# A nanobody interface on a Thermaceae response regulatory domain

The target was a response regulatory domain-containing protein from Thermaceae, of which the sequence used may represent a single domain. The site comprised a helix near the N terminus, a second helix toward the C terminus, the loops leading into them and a neighbouring strand. The binder was a nanobody (VHH) of 118 residues.

Target sequence: MPRILVIDDDPGVVNFLRRGLSLEGFEVWTATEGLAGLEVFEQVEPHLVILDRRLVGMGGLEVLERLRAAHPQVPVVLLSGSDPKPGEQVNPDVTYLVKPVNFDILISTIRSLLQGRGSNAT

Starting nanobody: QVQLVESGGGLVQAGGSLRLSCAASRSEFPFYFMGWYRQAPGKQRELVADIFRSGAPEYADSVKGRFTIARDNAKNTAYLQMNSLKPEDTAVYYCNAFSFAGGRPSLWGQGTQVTVSS

The two are predicted to dock like this:
Amino acid sequence: MPRILVIDDDPGVVNFLRRGLSLEGFEVWTATEGLAGLEVFEQVEPHLVILDRRLVGMGGLEVLERLRAAHPQVPVVLLSGSDPKPGEQVNPDVTYLVKPVNFDILISTIRSLLQGRGSNAT
Amino acid sequence: QVQLVESGGGLVQAGGSLRLSCAASRSEFPFYFMGWYRQAPGKQRELVADIFRSGAPEYADSVKGRFTIARDNAKNTAYLQMNSLKPEDTAVYYCNAFSFAGGRPSLWGQGTQVTVSS
Repeated sequence: MPRILVIDDDPGVVNFLRRGLSLEGFEVWTATEGLAGLEVFEQVEPHLVILDRRLVGMGGLEVLERLRAAHPQVPVVLLSGSDPKPGEQVNPDVTYLVKPVNFDILISTIRSLLQGRGSNAT
Repeated sequence: QVQLVESGGGLVQAGGSLRLSCAASRSEFPFYFMGWYRQAPGKQRELVADIFRSGAPEYADSVKGRFTIARDNAKNTAYLQMNSLKPEDTAVYYCNAFSFAGGRPSLWGQGTQVTVSS
């Protein structure tokens, strides 16, 4: 069962994603702060991370940087309120989704990323 | 812009009942997920109950058997029936709704005060 870590400081978002992704066949772990999220990552070893760009304290981009330094192969879906700015570095192993994100699109994105890491597309 | 409007709060004696309502300020596609949270002074906002559009509810352990969440998809409204109220239930109750339409994945209401006197 694929393990998903959700890092977002909005308790409504993490609760929705926990419940919604669990019904879709994922095991879901949540954190509402960047540092706590990194700790959960080391304990759980998730197959994919859903990460809000804006977090209280350690921001989402700093979390992403630390994840990439230690675990460069784990897919990350970065949720943002806007498109990446011109000149902003786009990491090819990071999928950027602009809020609001349709839940069906999020699910298909997650499944594509998990399958793309382990199999050829057909 | 869509706003969530909570209603039904107030002052009630312990053992009493209240019914909270949460509705969108204008017509919207029925929210995929709605929930009630509460925040007492000096405490973090905590989940009370949530419900999918399909009607599958979840409850915090502290309210199980006393509170019931329901929704009316035609009116895009969530309700929280609160029975056997305790002073510990005193808090501001917030409605939350999750929709991928209308500009934000998560909407919060401004809250309604529930005060349970002993």

All structures and outcomes described here came from structure prediction, and binding was never measured. Residues are numbered sequentially along each chain, without an antibody numbering scheme. Mutations always refer to the binder, and each design was built on and compared with the current lead, initially the starting nanobody.

## The CDR loops across the site

F52R+S106T was far inferior by the score. Binder F52 in CDR2 had rested against target R19 and L23, and S106 in CDR3 had hydrogen-bonded to target D10. The variant could not be placed reliably, so repulsion between the new arginine and target R19 remained only a possible cause.

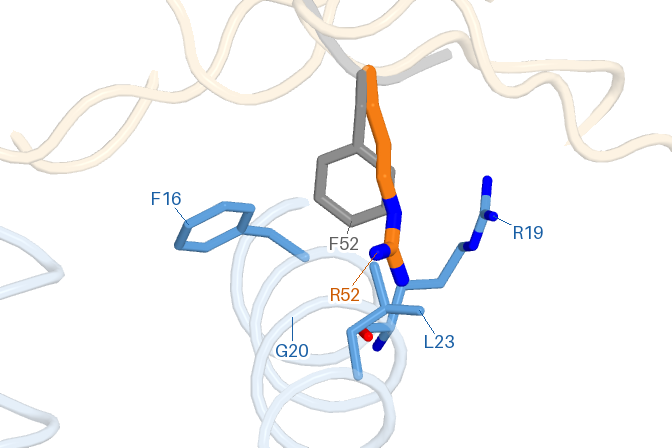
F52R laid onto the earlier pose beside target F16, R19, G20 and L23, with the old side chain gray, the new one orange and target residues blue. The close-ups each come from a single predicted structure, whose polar contacts are dashed; the text goes by what most predictions agree on, which may be fewer bonds.

F98I+S106R was expected to reduce affinity greatly and also gave no dependable complex. It replaced the CDR3 ring lying against target V13 and F16, along with the serine bonded to target D10. Arginine might have complemented that aspartate, but no benefit was evident.

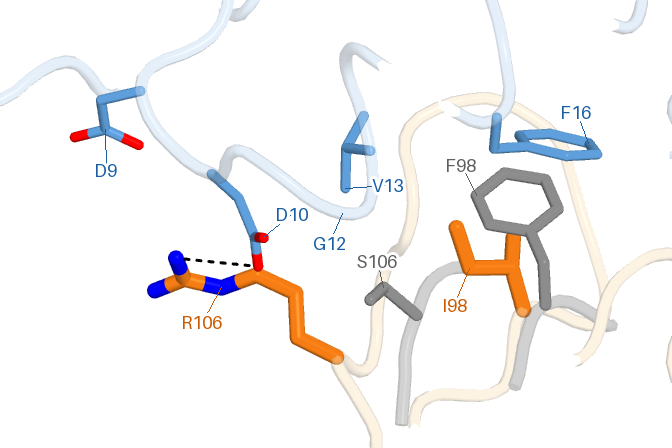
F98I+S106R with target D9, D10, G12, V13 and F16.

In CDR1, Y32W+F33L was inferior by the score. Binder Y32 had contacted target F16 and F103, whereas tryptophan only grazed F16. Leucine at 33 kept target F16 but lost R19, suggesting that the original rings fitted this surface better.

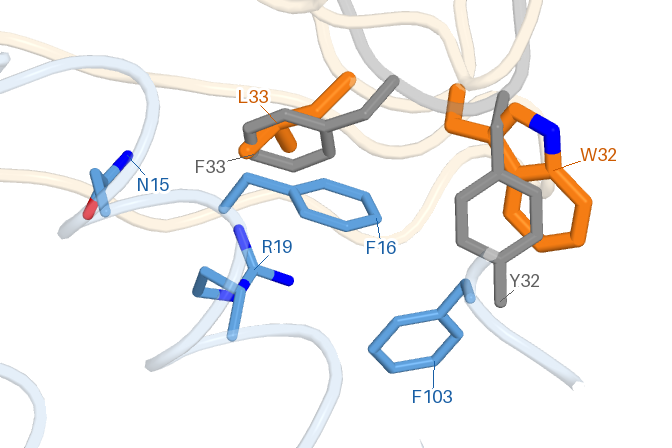
Y32W+F33L with target N15, F16, R19 and F103.

A large reduction in affinity was expected for N96D+P105V. In CDR3, N96 had only brushed target G12, while P105 had lain against target K99 and P100. With no trustworthy pose for the variant, the contacts could not explain the loss.

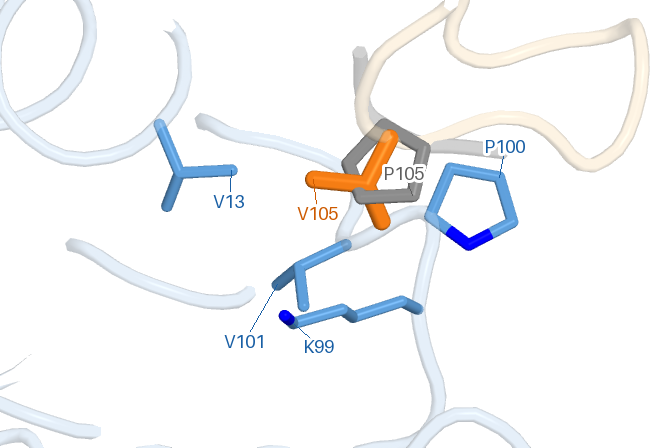
P105V with target V13, K99, P100 and V101.

S99D+R104T was comparable to the current lead by the score and was not retained. Neither new side chain engaged the target consistently, and of the originals only R104 had lightly touched target P100. Both CDR3 positions appeared peripheral in this pose.

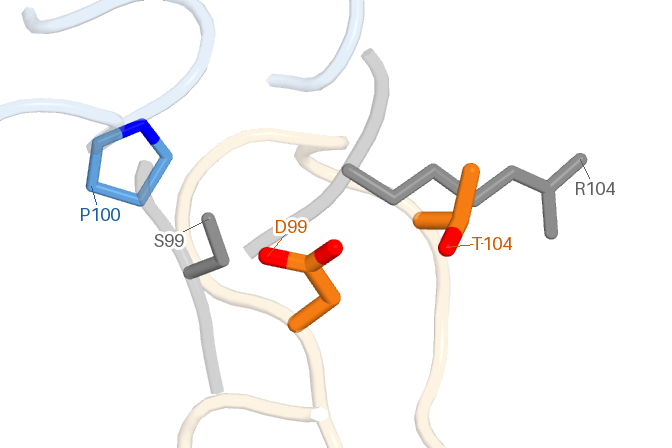
S99D+R104T with target P100.

F100R+P105E was expected to enhance affinity and became the current lead. Binder F100 had contacted target F16, V101, N102 and F103, whereas arginine formed a salt bridge with target D104. Glutamate at 105 gave up the proline's contacts without finding a stable partner. The new charge pair plausibly helped, although neither mutation was tested alone.

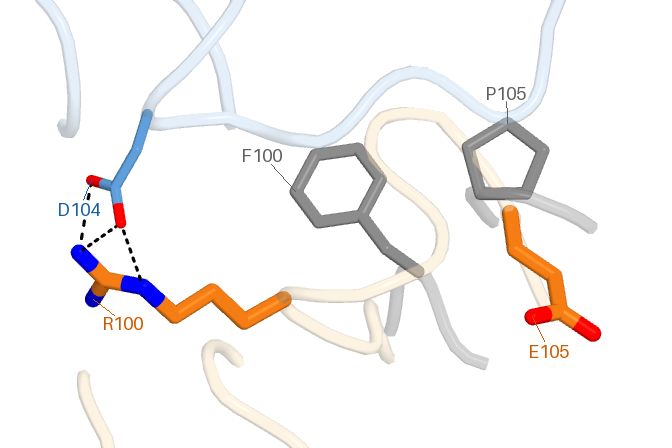
F100R+P105E with target D104, the old binder laid onto the new pose.

Y32R+D50N was far inferior by the score, and its binding mode was unresolved. Binder Y32 had lain against target F16, while D50 in CDR2 had hydrogen-bonded to target N15 and paired with R19. Removing an acid and adding a base probably suited this arginine-bearing helix poorly.

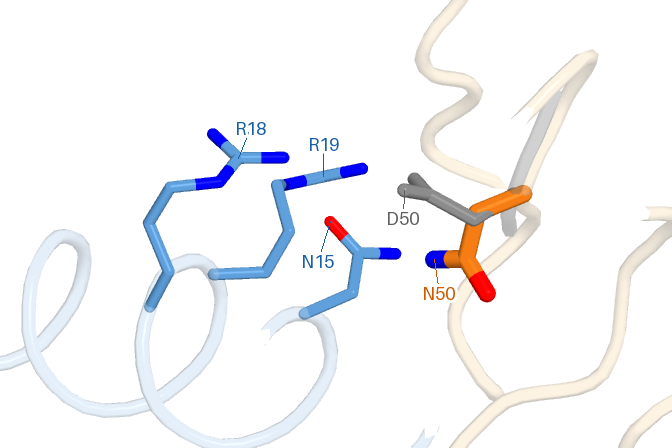
D50N laid onto the earlier pose with target N15, R18 and R19.

## CDR3 and the surface between the helices

A101E+G103F was expected to enhance affinity greatly and became the current lead. Binder G103 had offered a backbone hydrogen bond to target V101. Phenylalanine kept this bond and settled among target F16, L17, L79, V101, F103 and L106. Binder E101 formed a backbone hydrogen bond with target N102, which alanine had only grazed, and binder R100 gained a salt bridge to target E24 and a backbone bond to target F103. Filling the hydrophobic pocket was the likeliest source of the gain, though the mutations were not separated.

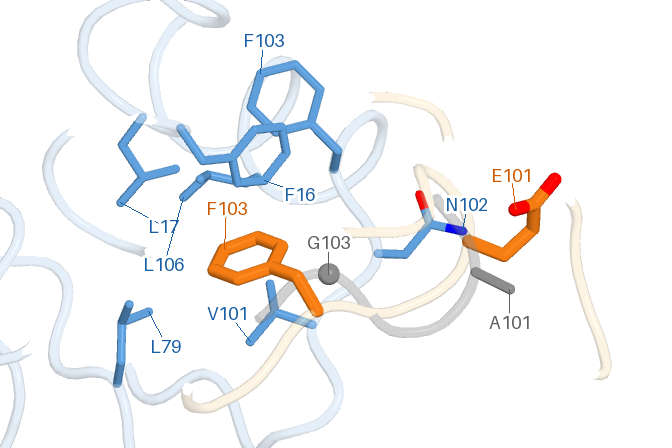
A101E+G103F with target F16, L17, L79, V101, N102, F103 and L106.

A56D+G102S was expected to leave affinity essentially unchanged and was set aside. Aspartate at 56 in CDR2 preserved the backbone bond to target R19 and added a salt bridge, while position 102 in CDR3 remained marginal. Because binder D50 and E58 already paired with that arginine, another acid may have had little to add.

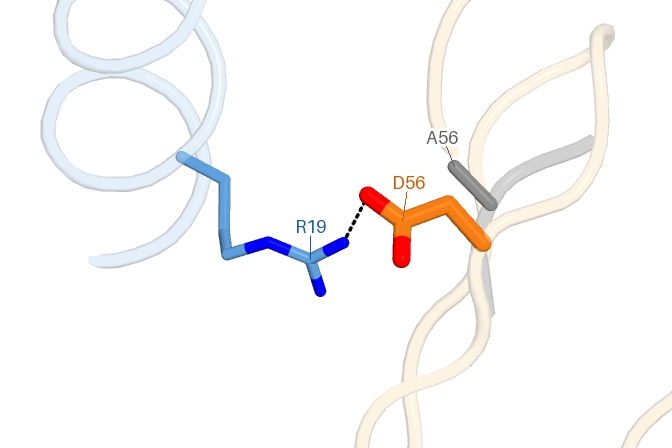
A56D+G102S with target R19.

By the score, F33Q+F98L was far inferior. Leucine at 98 retained target G12, V13 and F16, but glutamine at 33 kept only F16, losing N15 and R19. Binder F103 also lost contact with target F103 and L106, suggesting that the disturbance reached the pocket.

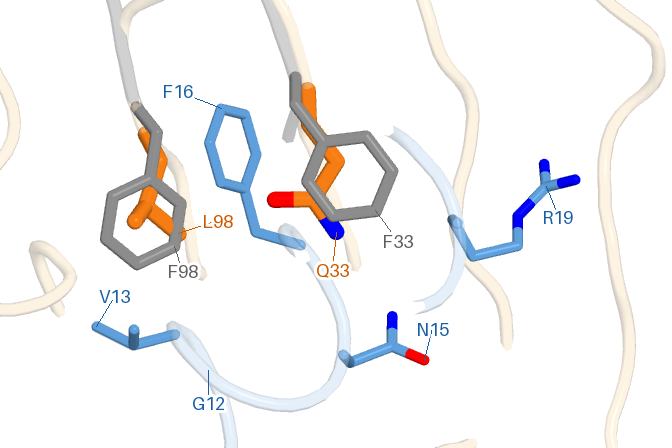
F33Q+F98L with target G12, V13, N15, F16 and R19.

F98Y+F103M was expected to reduce affinity sharply. Tyrosine at 98 kept target V13 and F16 but lost G12. Methionine at 103 lost both the pocket contacts and the backbone bond to target V101, merely skimming P100. A flexible hydrophobic chain seemed a poor substitute for the ring, although the tyrosine may have contributed.

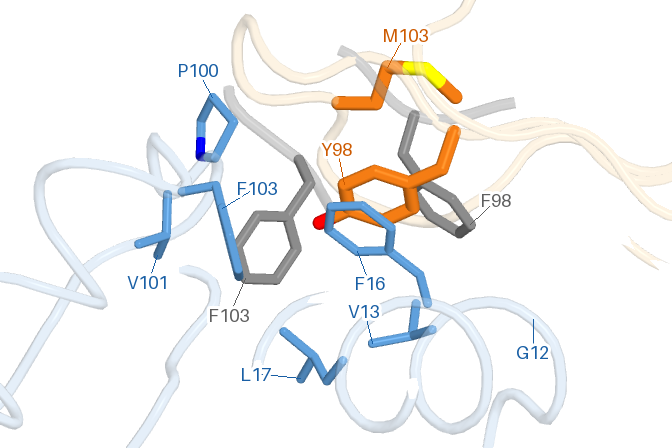
F98Y+F103M with target G12, V13, F16, L17, P100, V101 and F103.

## The charged margins and the face around target F16

In CDR2, F52E+E58N was far inferior by the score. Binder F52 had covered target R19, G20 and L23, of which glutamate retained only L23. Asparagine at 58 still touched target R19 but lost the salt bridges to R18 and R19. Moving the acid evidently did not replace either the ring's surface or the original pairing.

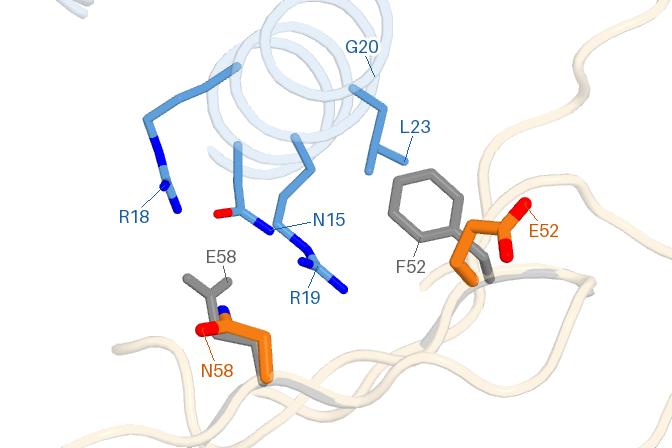
F52E+E58N with target N15, R18, R19, G20 and L23.

R100M+E105S was expected to reduce affinity. Methionine lost the arginine's salt bridges to target E24 and D104 and its backbone bond to target F103. Serine removed the salt bridge that binder E105 had by then formed with target K99. Both changes stripped charge pairs from the flanks of CDR3, and their effects could not be separated.

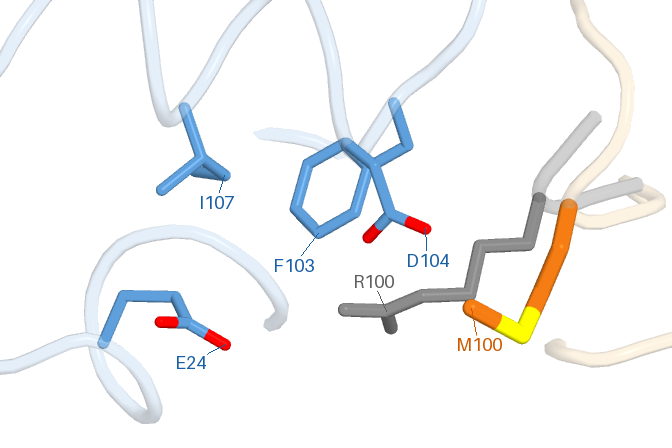
R100M with target E24, F103, D104 and I107.

F98L+R100E was on a par with the current lead by the score and was not adopted. Leucine kept target V13 and F16, while glutamate lost the arginine's salt bridges and lay against target F16. New contacts from binder Y37 to target P11 and binder F52 to target F16 may have compensated. The arginine was therefore not indispensable, and the tolerance of leucine here pointed to F33Q as the likelier liability in F33Q+F98L.

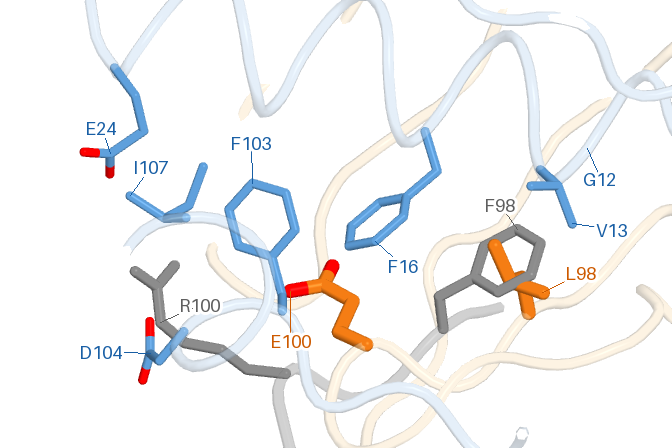
F98L+R100E with target G12, V13, F16, E24, F103, D104 and I107.

Y32F+F33V was expected to reduce affinity substantially. Phenylalanine at 32 preserved the contacts with target F16 and F103, but valine at 33 lost target N15 and R19. As with leucine and glutamine, a non-aromatic residue at 33 reached only target F16, suggesting that the ring was needed to span the helix face.

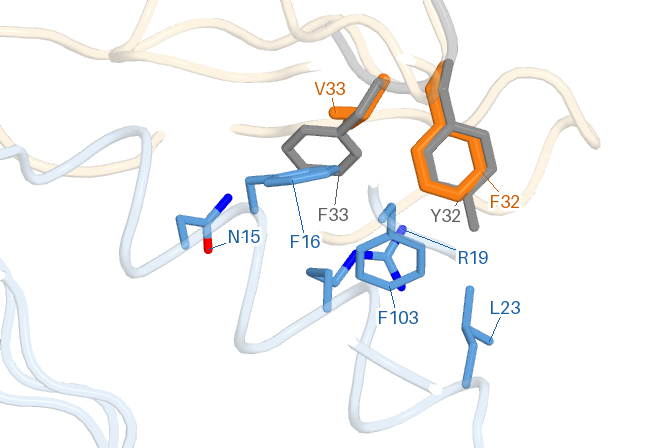
Y32F+F33V with target N15, F16, R19, L23 and F103.

R104D+S106D was inferior by the score. Position 104 stayed against target K99, but aspartate at 106 exchanged the serine's hydrogen bonds to target D10 for a close approach of like charges. That repulsion was a plausible cause, as was the loss of the salt bridge between binder E105 and target K99.

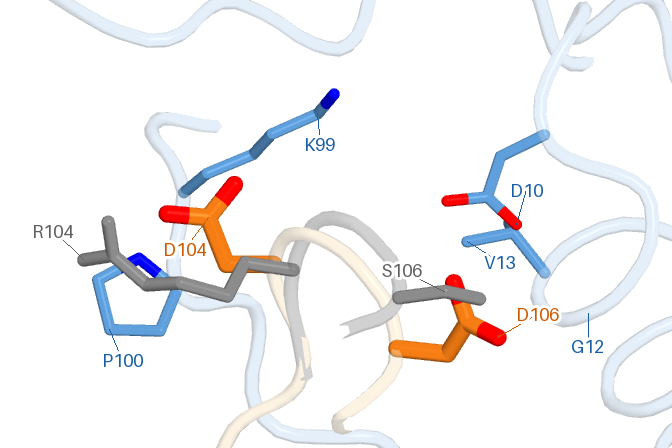
R104D+S106D with target D10, G12, V13, K99 and P100.

A large fall in affinity was expected with Y32T+E58K. Threonine no longer reached target F16 or F103, and lysine replaced the salt bridges to target R18 and R19 with a positive charge beside them. Both designs that removed the acid at 58 thus fared badly, though each also removed an aromatic ring.

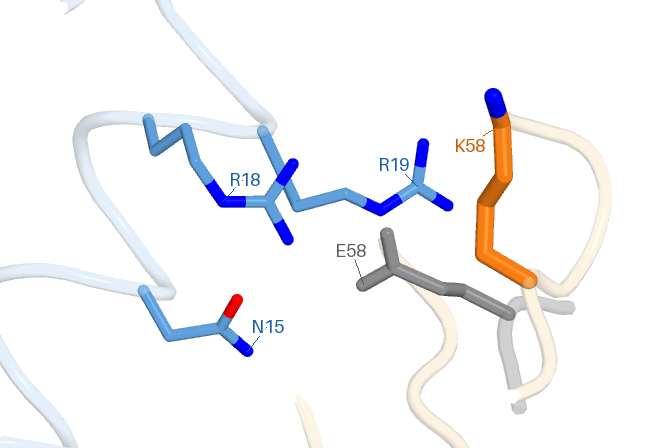
E58K with target N15, R18 and R19.

## Contacts around the pocket rim

F98H+R104T was superior by the score and became the current lead. Histidine kept the ring contacts with target G12, V13 and F16 and added a hydrogen bond to the G12 backbone. Threonine retained target K99 and both contacted V101 and bonded to its backbone. Binder F103 extended to target V13 and N102, while binder E105 lost its salt bridge. R104T had made no steady contact in S99D+R104T, so its new role may have depended on the remodelled CDR3.

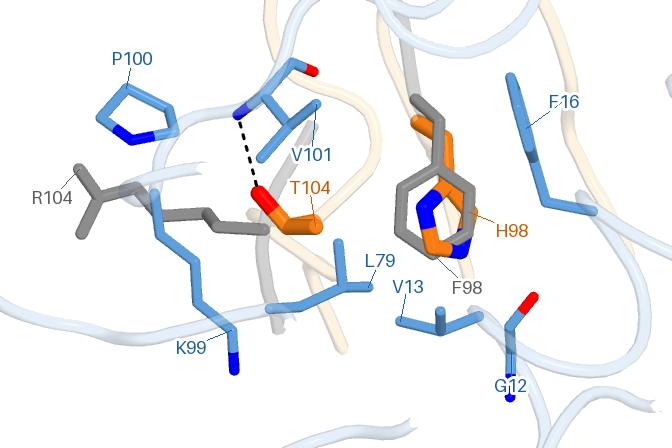
F98H+R104T with target G12, V13, F16, L79, K99, P100 and V101.

Y32R+E101Q was expected to reduce affinity markedly. Arginine still met target F16, and position 101 made only glancing contacts before and after, so the direct contacts explained little. Binder R100 lost its packing and backbone bond with target F103, hinting at a shift in CDR3.

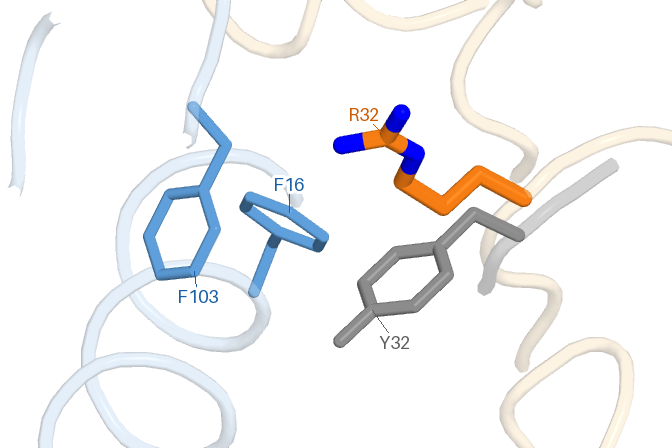
Y32R+E101Q with target F16 and F103.

## The complete interface

The best design overall carried F98H+F100R+A101E+G103F+R104T+P105E, all in CDR3. It was far superior to the starting nanobody by the score, and its interface was predicted with confidence.

Final nanobody: QVQLVESGGGLVQAGGSLRLSCAASRSEFPFYFMGWYRQAPGKQRELVADIFRSGAPEYADSVKGRFTIARDNAKNTAYLQMNSLKPEDTAVYYCNAHSREGFTESLWGQGTQVTVSS

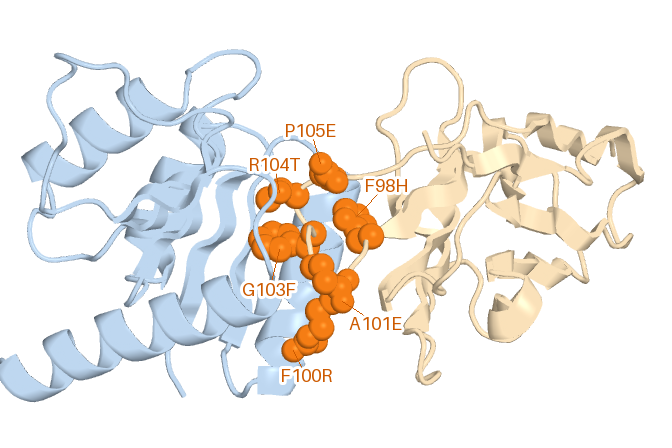
The final complex, with the target pale blue, the binder pale orange and side chains that differ from the start as orange spheres.

The predictions favored a phenylalanine at binder position 103, seated in the pocket lined by target F16, L17, L79, V101 and L106 and held by a backbone bond to V101. Around it, they favored aromatic binder residues at 32, 33 and 52 over the helix face bearing target F16, R19 and L23. Acids at binder 50 and 58 complemented target R18 and R19, and framework Y37, L47 and W108 covered the stretch from target D10 to N15.

At the rim, the preferred combination was binder H98 and T104, bonding to the target backbone, with a small neutral hydroxyl at 106 facing target D10. Arginine at binder 100 suited target D104 but was replaceable in one context. The changes to avoid, each inferred from paired mutations, were losing the rings at binder 33, 52 or 103, placing arginine or threonine at 32, removing the acids at 50 or 58, and setting a negative charge beside target D10.